Side-chain swaps in a nanobody against a Clostridium beijerinckii PRTase-CE domain-containing protein

The starting design is a nanobody of 118 residues, modeled against a helical face and neighboring loops of a PRTase-CE domain-containing protein from Clostridium beijerinckii. All structures and effects on binding described here are computed, and none has been tested by experiment.

Target sequence: MNVIGNDDLNNALEIAYSKLMRKAIEKGTRIKGDNTLFAGIGEGGKSGSMISYHFRIMNELSEENFLSDETFKYIEKGLVENIILVDDILSTGSQAKKEIEEITKHVLSLGVKNIFLLTVCGMCDGIKMVEDETKAYVFSAFEYSKDDTVMSLDSRFYEGIAYEKRKIIQNRIKQYGNICNNKMPLGYGGIGALIAMYYRMV

Starting design: QVQLQESGGGLVQAGGSLRLSCAASGSISSLQDMGWYRQAPGKEREFVAAIFNSGITDYADSVKGRFTISRDNAKNTVYLQMNSLKPEDTAVYYCAVFTLSSDDFTYWGQGTQVTVSS

Backbone model:
């Protein structure tokens, strides 16, 4: 059973960042404070803003390390080579794709070479879609497939439960998610069902 | 500024074991990832293992089940226990610390040679 709390979020971002740095070392890409800006994404920036704030505080980064109207001038001067985006959850990847494409449109002609995305949790299909369809590399601390979600009756969540009972349990989880979020049942693109499963797993 | 001192390398026969140590000193933030990389002659440096402040570990596929990374936070020291060594494990092993900083993002040790003979 996994519970996502503040300490877990900080540890997850540490893991995701380590994966990013391994890729950077592999590619000979230099990532330094003076050539890199961070930015939060997700839900019009609100959810990403909270996770990016925690990321900044835990890493003792200043606001000057983050994309803003003030720091965009560094991009215009050609000083920024890397943009590292931070989000909490990547499910289908559709929202992340839109935000990456918007940022890419504004910065690649100004010398930015690399766009990276750090997330706490990511669905493998969403990660693949974003990497296939944008310039970004995606690094999630915890990667999940449909086998890890309540949305697949063959998932590990249902191990030891008779198949017909699995359907009943799945339907109750869907109903619970719908009650809690009538706009997006089961959370952000369905990932809320995954997180609820982790809180309920024994 | 972080300084890293590796020790424990040497010559060992295939199937044998070695334990590497890496002591870190200097300015270390609370969010510090420590790990091991290796570089064989004529090859690029490759990831071996990492350990996080949380105690979570990660390994390259080629070493899973044979190598164990661990950490002594009181000593700021990370260890790599290498068992069932194979000739293809022969390399210079580097300790690394990853941090976010306006100055640098990665600190490396000097490296320690591991040679696995048949």
């Amino acid at each position: 059973m996994n519970v996502i709390g503040n300490d877990d979020l900080n540890n997850a971002l540490e893991i995701a960042y380590s994966k990013l740095m391994r890729k950077a070392i592999e590619k000979g890409t230099r990532i330094k404070g003076d050539n890199t800006l961070f930015a939060g994404i997700g839900e019009g920036g609100k959810s990403g803003s909270m996770i990016s704030y925690h990321f900044r505080i835990m890493n003792e980064l200043s606001e000057e390390n983050f994309l803003s109207d003030e720091t965009f001038k560094y991009i215009e001067k050609g000083l920024v080579e890397n943009i590292i985006l931070v989000d909490d959850i990547l499910s289908t990847g559709s929202q992340a794709k839109k935000e990456i494409e918007e940022i890419t449109k504004h910065v690649l002609s100004l010398g930015v070479k690399n766009i990276f995305l750090l997330t706490v949790c990511g669905m493998c299909d969403g990660i693949k879609m974003v990497e296939d369809e944008t310039k970004a590399y995606v690094f999630s601390a915890f990667e999940y497939s449909k086998d890890d979600t309540v949305m697949s009756l063959d998932s590990r969540f249902y191990e030891g439960i008779a198949y017909e009972k699995r359907k009943i349990i799945q339907n109750r989880i869907k109903q619970y998610g719908n009650i809690c979020n009538n706009k997006m049942p089961l959370g952000y693109g369905g990932i809320g069902a995954l997180i609820a499963m982790y809180y309920r797993m024994v | 500024q972080v300084q890293l001192q590796e020790s424990g390398g040497g010559l060992v026969q295939a199937g044998g074991s070695l334990r590497l140590s890496c002591a870190a000193s200097g300015s270390i933030s609370s969010l510090q990832d420590m790990g091991w990389y290796r570089q064989a002659p004529g090859k690029e440096r490759e990831f071996v293992a990492a350990i996080f402040n949380s105690g979570i570990t990660d390994y390259a596929d080629s070493v899973k089940g044979r190598f164990t990374i661990s950490r002594d936070n009181a000593k700021n020291t990370v260890y790599l226990q290498m068992n069932s060594l194979k000739p293809e494990d022969t390399a210079v092993y580097y300790c690394a610390v990853f941090t976010l900083s306006s100055d640098d993002f990665t600190y490396w040790g000097q490296g320690t040679q591991v040679t696995v003979s048949s």

Numbering runs sequentially along each chain and follows no antibody scheme. The binder's CDR2 meets a target helix, with Phe52 against Glu14, Ile15 and Ser18, and Asp58 in a salt bridge with Arg22. In CDR3, Phe98 covers target Met21 and Ile25, Leu100 lies among Tyr17, Phe38, Phe55, Asn59 and Leu61, and Phe105 rests on a target loop. Framework residues Tyr37, Phe47 and Trp108 also meet the helix, while Asp33 of CDR1 sits near the like charge of target Glu14.

The first candidate swaps phenylalanine 98 to tyrosine and phenylalanine 105 to arginine. The former ring touches target Met21 and Ile25, the latter Ile31 and Lys32. Per the model, the pair probably impairs recognition of the target, and it is dropped. No reliable bound arrangement emerges. Polar groups may suit these greasy surfaces poorly, but neither swap can be blamed alone.

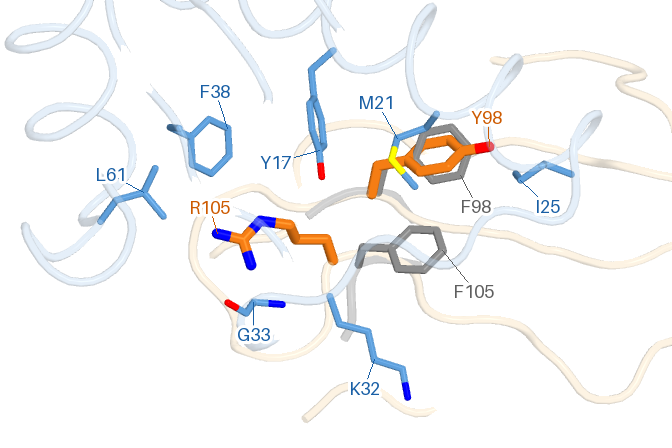
Phenylalanine 98 to tyrosine and phenylalanine 105 to arginine, with old side chains in gray, new ones in orange and target residues, including Met21, Ile25 and Lys32, in blue. In every panel, a dashed line is a polar contact in that particular model; the description keeps to bonds found in a majority of the models.

Next come serine 30 to threonine in CDR1 and serine 54 to threonine in CDR2. Ser30 grazes target Met58, and Ser54 rests on Asn11. After these swaps, the binder likely binds as before, so the starting sequence remains the working design. Thr54 keeps the Asn11 contact, and Thr30 finds no lasting partner. A new salt bridge from binder Asp104 to target Lys32 may offset packing lost by binder Leu31 and Phe52.

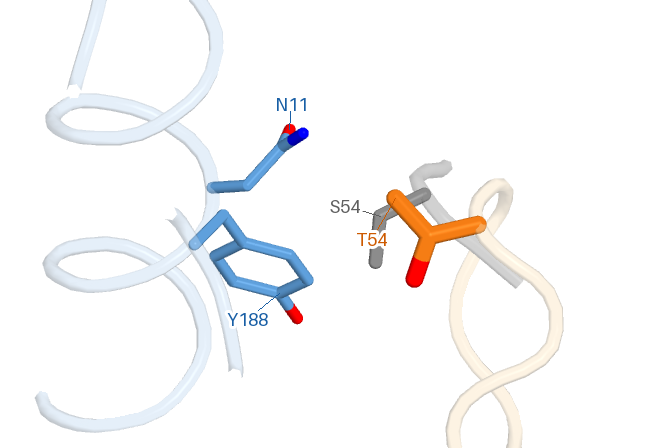
Serine 54 to threonine, with target Asn11 and Tyr188.

Asparagine 53 to arginine in CDR2 is paired with threonine 106 to leucine in CDR3. The old residues only brush target Glu14 and Met21, respectively. The predicted effect on affinity is beneficial, and both swaps enter the working design. Arg53 hydrogen-bonds through its backbone to target Glu14, Leu106 lies against Ile25, and binder Phe105 now reaches Thr36. Firmer contact at two marginal positions may explain the gain, though their shares are unknown.

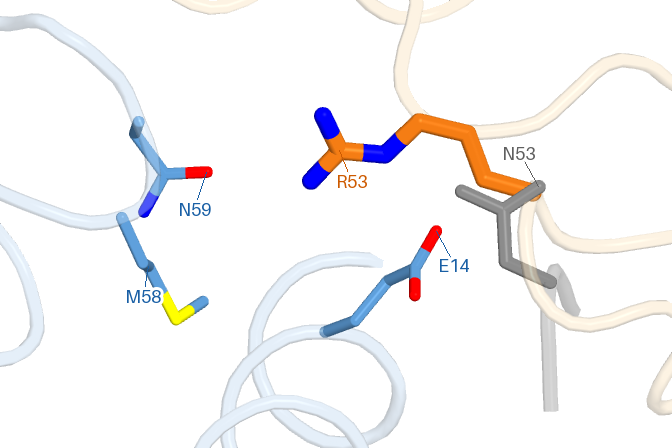
Asparagine 53 to arginine, with target Glu14, Met58 and Asn59.

Consider phenylalanine 105 to leucine with leucine 106 to asparagine. Phe105 spans target Ile31, Lys32, Gly33, Thr36 and Phe38, while Leu106 covers Ile25. Relative to the working design, predicted affinity is sharply lowered, and the candidate is set aside. The model cannot place it with confidence. Shrinking one nonpolar side chain while making its neighbor polar plausibly removes too much packing.

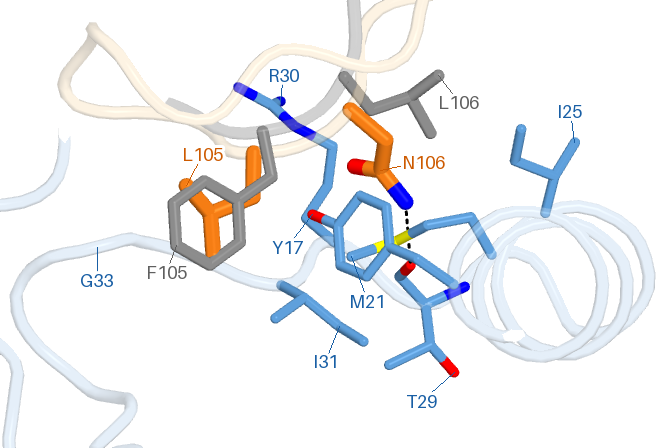
Phenylalanine 105 to leucine and leucine 106 to asparagine, with target Met21, Ile25, Ile31 and Gly33.

Aspartate 58 to histidine and leucine 106 to lysine alter the binder's partners for target Arg22 and Ile25. For this candidate, modeled binding deteriorates greatly, and neither swap is kept. Its position on the target is uncertain. Histidine lacks the negative charge that pairs with arginine, and lysine brings a charge toward a nonpolar surface, so either could be responsible.

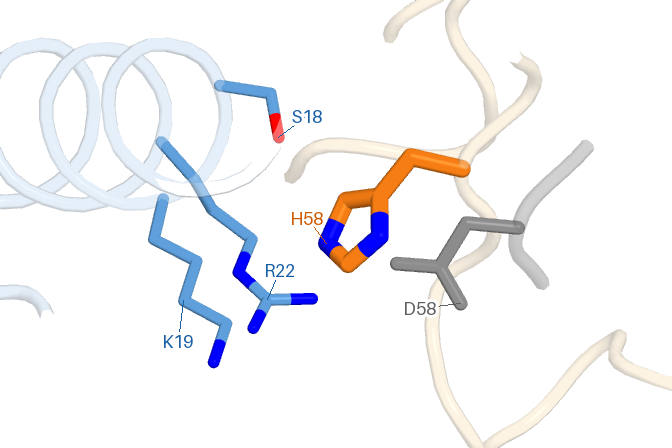
Aspartate 58 to histidine, with target Ser18, Lys19 and Arg22.

In CDR2, arginine 53 to leucine accompanies isoleucine 56 to valine. Arg53 has its backbone bond to target Glu14, whereas Ile56 currently has no persistent contact. Computed binding falls far below that of the working design, which stands. No dependable structure is available to explain this. Leucine could make the same backbone bond, so the loss of positive charge near Glu14 is one possibility, but the valine may also contribute.

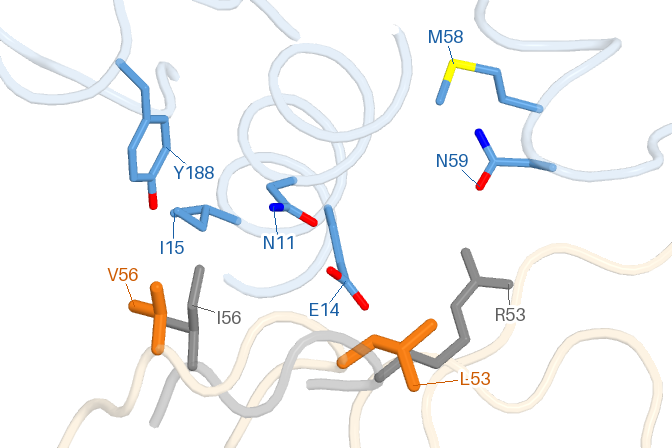
Arginine 53 to leucine and isoleucine 56 to valine, with target Asn11, Glu14, Ile15 and Met58.

Phenylalanine 98 to methionine replaces a ring lying on target Ser18, Met21 and Ile25. Per the model, the swap probably leaves recognition intact, and the working design keeps phenylalanine. Met98 holds Ser18 and Met21 but loses Ile25, and binder Phe52 and Arg53 lose contacts with Glu14. A long, flexible nonpolar chain seems an adequate substitute here.

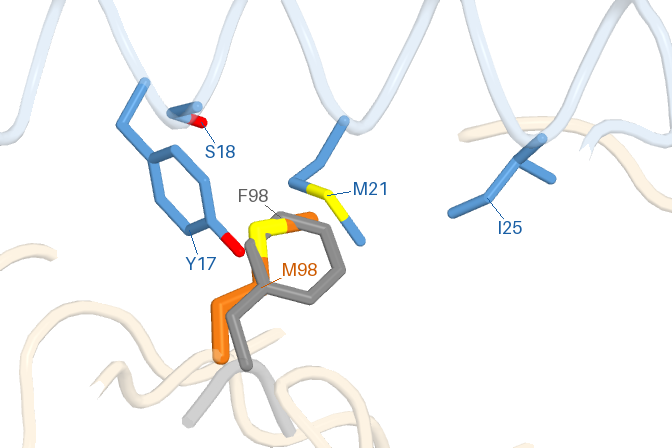
Phenylalanine 98 to methionine, with target Tyr17, Ser18, Met21 and Ile25.

Phenylalanine 105 to valine changes only the residue covering target Ile31, Lys32, Gly33, Thr36 and Phe38. After this swap, the binder is expected to bind more loosely, so the ring stays. Valine touches Met21, Ile31 and Lys32 but misses Gly33, Thr36 and Phe38, which suggests that reach matters here as well as nonpolar character.

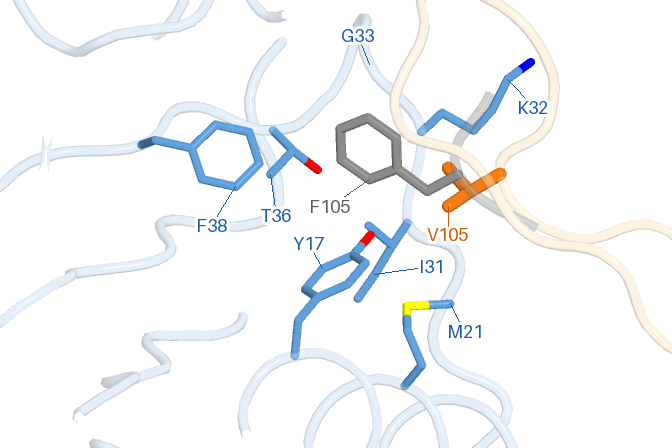
Phenylalanine 105 to valine, with target Ile31, Lys32, Gly33, Thr36 and Phe38.

Phenylalanine 52 to leucine alters the CDR2 residue facing target Glu14, Ile15 and Ser18. The computed effect on affinity is favorable, and leucine is carried forward. It stays against Glu14 and Ile15, while binder Ile56 regains a contact with Ile15. The smaller side chain may let the loop settle more comfortably on the helix.

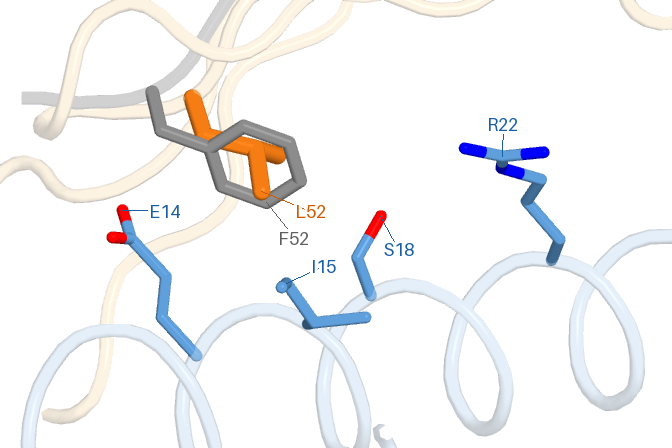
Phenylalanine 52 to leucine, with target Glu14, Ile15, Ser18 and Arg22.

Consider serine 30 to asparagine, at a CDR1 position with no stable partner. Predicted affinity is raised, and the swap joins the working design. Asn30 hydrogen-bonds to the backbone of target Asn59, probably helped by its greater length. Binder Gln32 now meets Tyr17, and Asp33 bonds to Ser18 and no longer lies close to Glu14. These gains apparently outweigh the loss of Arg53's backbone bond and of Leu100's contact with target Phe55.

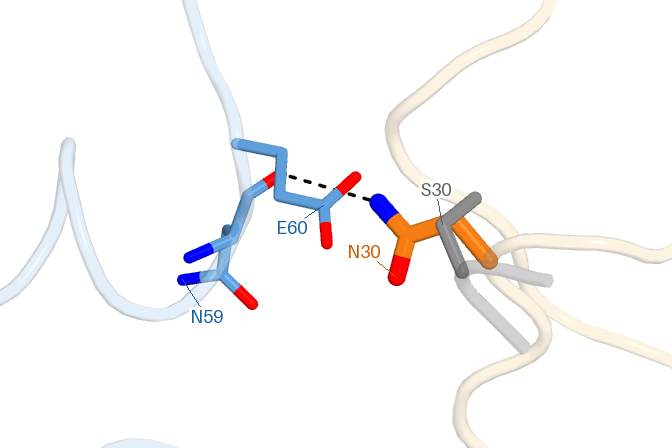
Serine 30 to asparagine, with target Asn59 and Glu60.

Aspartate 33 to leucine changes the CDR1 residue that now both touches and hydrogen-bonds to target Ser18. For this candidate, binding is predicted to deteriorate severely, and aspartate is retained. Leucine still touches Ser18 but cannot bond to its hydroxyl, and binder Ser54 loses a hydrogen bond to Glu14. This part of the helix appears to need polar partners.

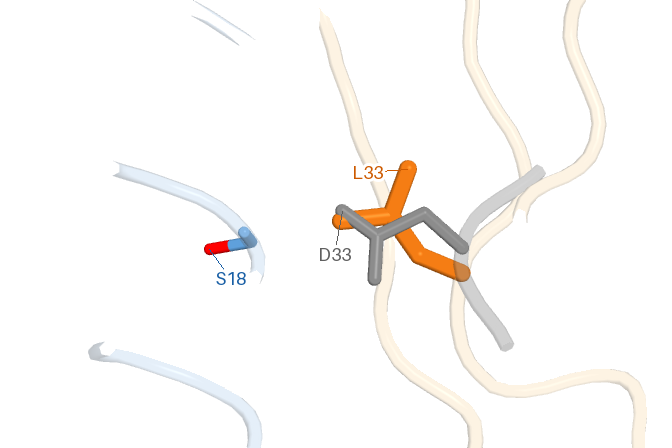
Aspartate 33 to leucine, with target Ser18.

Leucine 52 to phenylalanine is combined with leucine 106 to isoleucine. Leu52 at this stage touches target Glu14, Ile15 and Ser18, and Leu106 touches Ile25. Modeled binding weakens against the working design, so both leucines remain. Phe52 meets the same residues and Ile106 adds Met21, but binder Asn30 and Ser54 lose their hydrogen bonds. The result fits the earlier preference for leucine at 52, although isoleucine may share the cost.

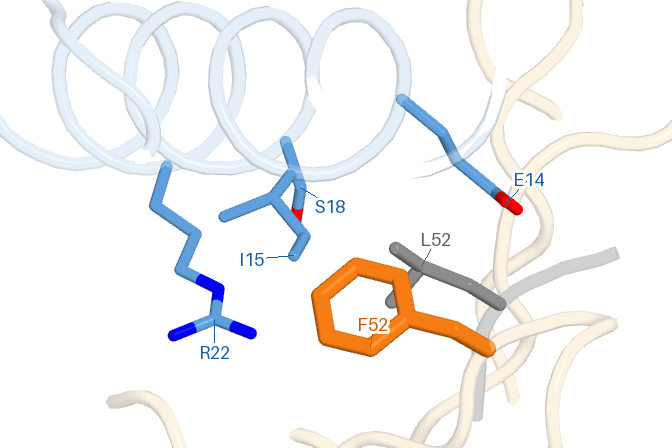
Leucine 52 to phenylalanine, with target Glu14, Ile15, Ser18 and Arg22.

Another candidate joins phenylalanine 98 to leucine with leucine 100 to proline. Phe98 lies along target Ser18, Met21, Arg22 and Ile25, and Leu100 meets Tyr17, Phe38 and Asn59. Per the model, the swaps probably impair recognition, and they are discarded. Leu98 only skims the helix, Pro100 loses Phe38, and binder Thr99 loses a backbone hydrogen bond to Tyr17. Reduced bulk and proline's constraint on the backbone may both contribute.

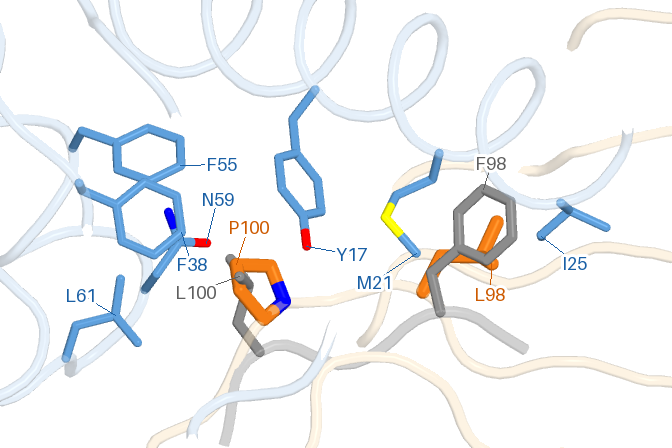
Phenylalanine 98 to leucine and leucine 100 to proline, with target Tyr17, Met21, Ile25 and Phe38.

Leucine 100 to glycine changes the same partner of target Tyr17, Phe38 and Asn59, this time alone. Afterward, the binder is predicted to bind far more loosely, and the swap is rejected. Glycine makes only glancing contact with Asn59, Glu60 and Leu61, and Thr99 again loses its bond. An unfilled hydrophobic pocket and a more mobile loop are likely causes.

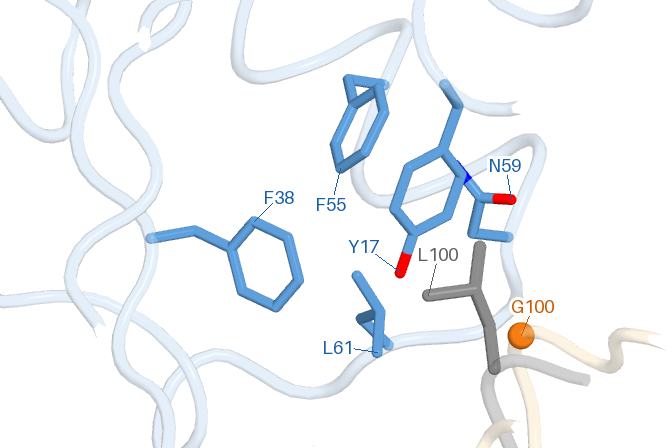
Leucine 100 to glycine, with target Tyr17, Phe38, Phe55, Asn59 and Leu61.

Leucine 100 to isoleucine comes with aspartate 103 to glycine, also in CDR3. Leu100 touches target Tyr17, Phe38 and Asn59, and Asp103 bonds backbone to backbone with Gly33. The expected effect on affinity is beneficial, and both are adopted. Ile100 adds Phe55 and Leu61, Gly103 preserves the backbone bond, and binder Arg53 gains a hydrogen bond to the backbone of Met58. Fuller occupation of the pocket is a plausible reason, but neither swap is tested alone.

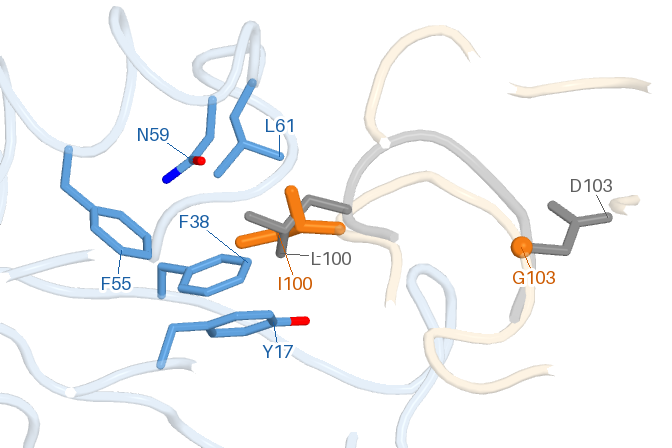
Leucine 100 to isoleucine and aspartate 103 to glycine, with target Tyr17, Phe38, Phe55 and Leu61.

This last candidate is the best overall, with a confidently modeled interface and predicted binding far better than at the start. It carries Asn30, Leu52, Arg53, Ile100, Gly103 and Leu106.

Final design: QVQLQESGGGLVQAGGSLRLSCAASGSISNLQDMGWYRQAPGKEREFVAAILRSGITDYADSVKGRFTISRDNAKNTVYLQMNSLKPEDTAVYYCAVFTISSGDFLYWGQGTQVTVSS

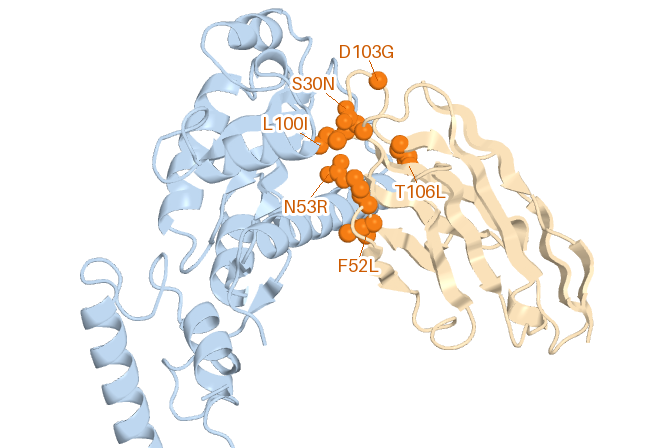
The whole final complex, with the target in pale blue, the binder in pale orange and side chains that differ from the start as orange spheres.

For this target, the predictions favor a CDR3 with substantial nonpolar side chains. Position 100 suits isoleucine or leucine in the pocket around target Tyr17 and Phe38, and 105 suits phenylalanine spanning Ile31 and Phe38. Phenylalanine or methionine at 98 covers target Met21, while leucine at 106 joins framework Tyr37 and Trp108 on Ile25. In CDR2, leucine is preferred to phenylalanine at 52.

Around this packing, the predictions favor matched polar groups: binder Asp33 for target Ser18, Asp58 for Arg22, and Arg53 and Ser54 for Glu14, with which the arginine ultimately forms a salt bridge. Asparagine is favored at 30, although its hydrogen bond is not among the final contacts. Single swaps argue against leucine at 33, glycine at 100 and valine at 105. Paired swaps argue, less specifically, against polar or charged residues at 105 and 106, proline at 100, and removal of the charges at 53 and 58.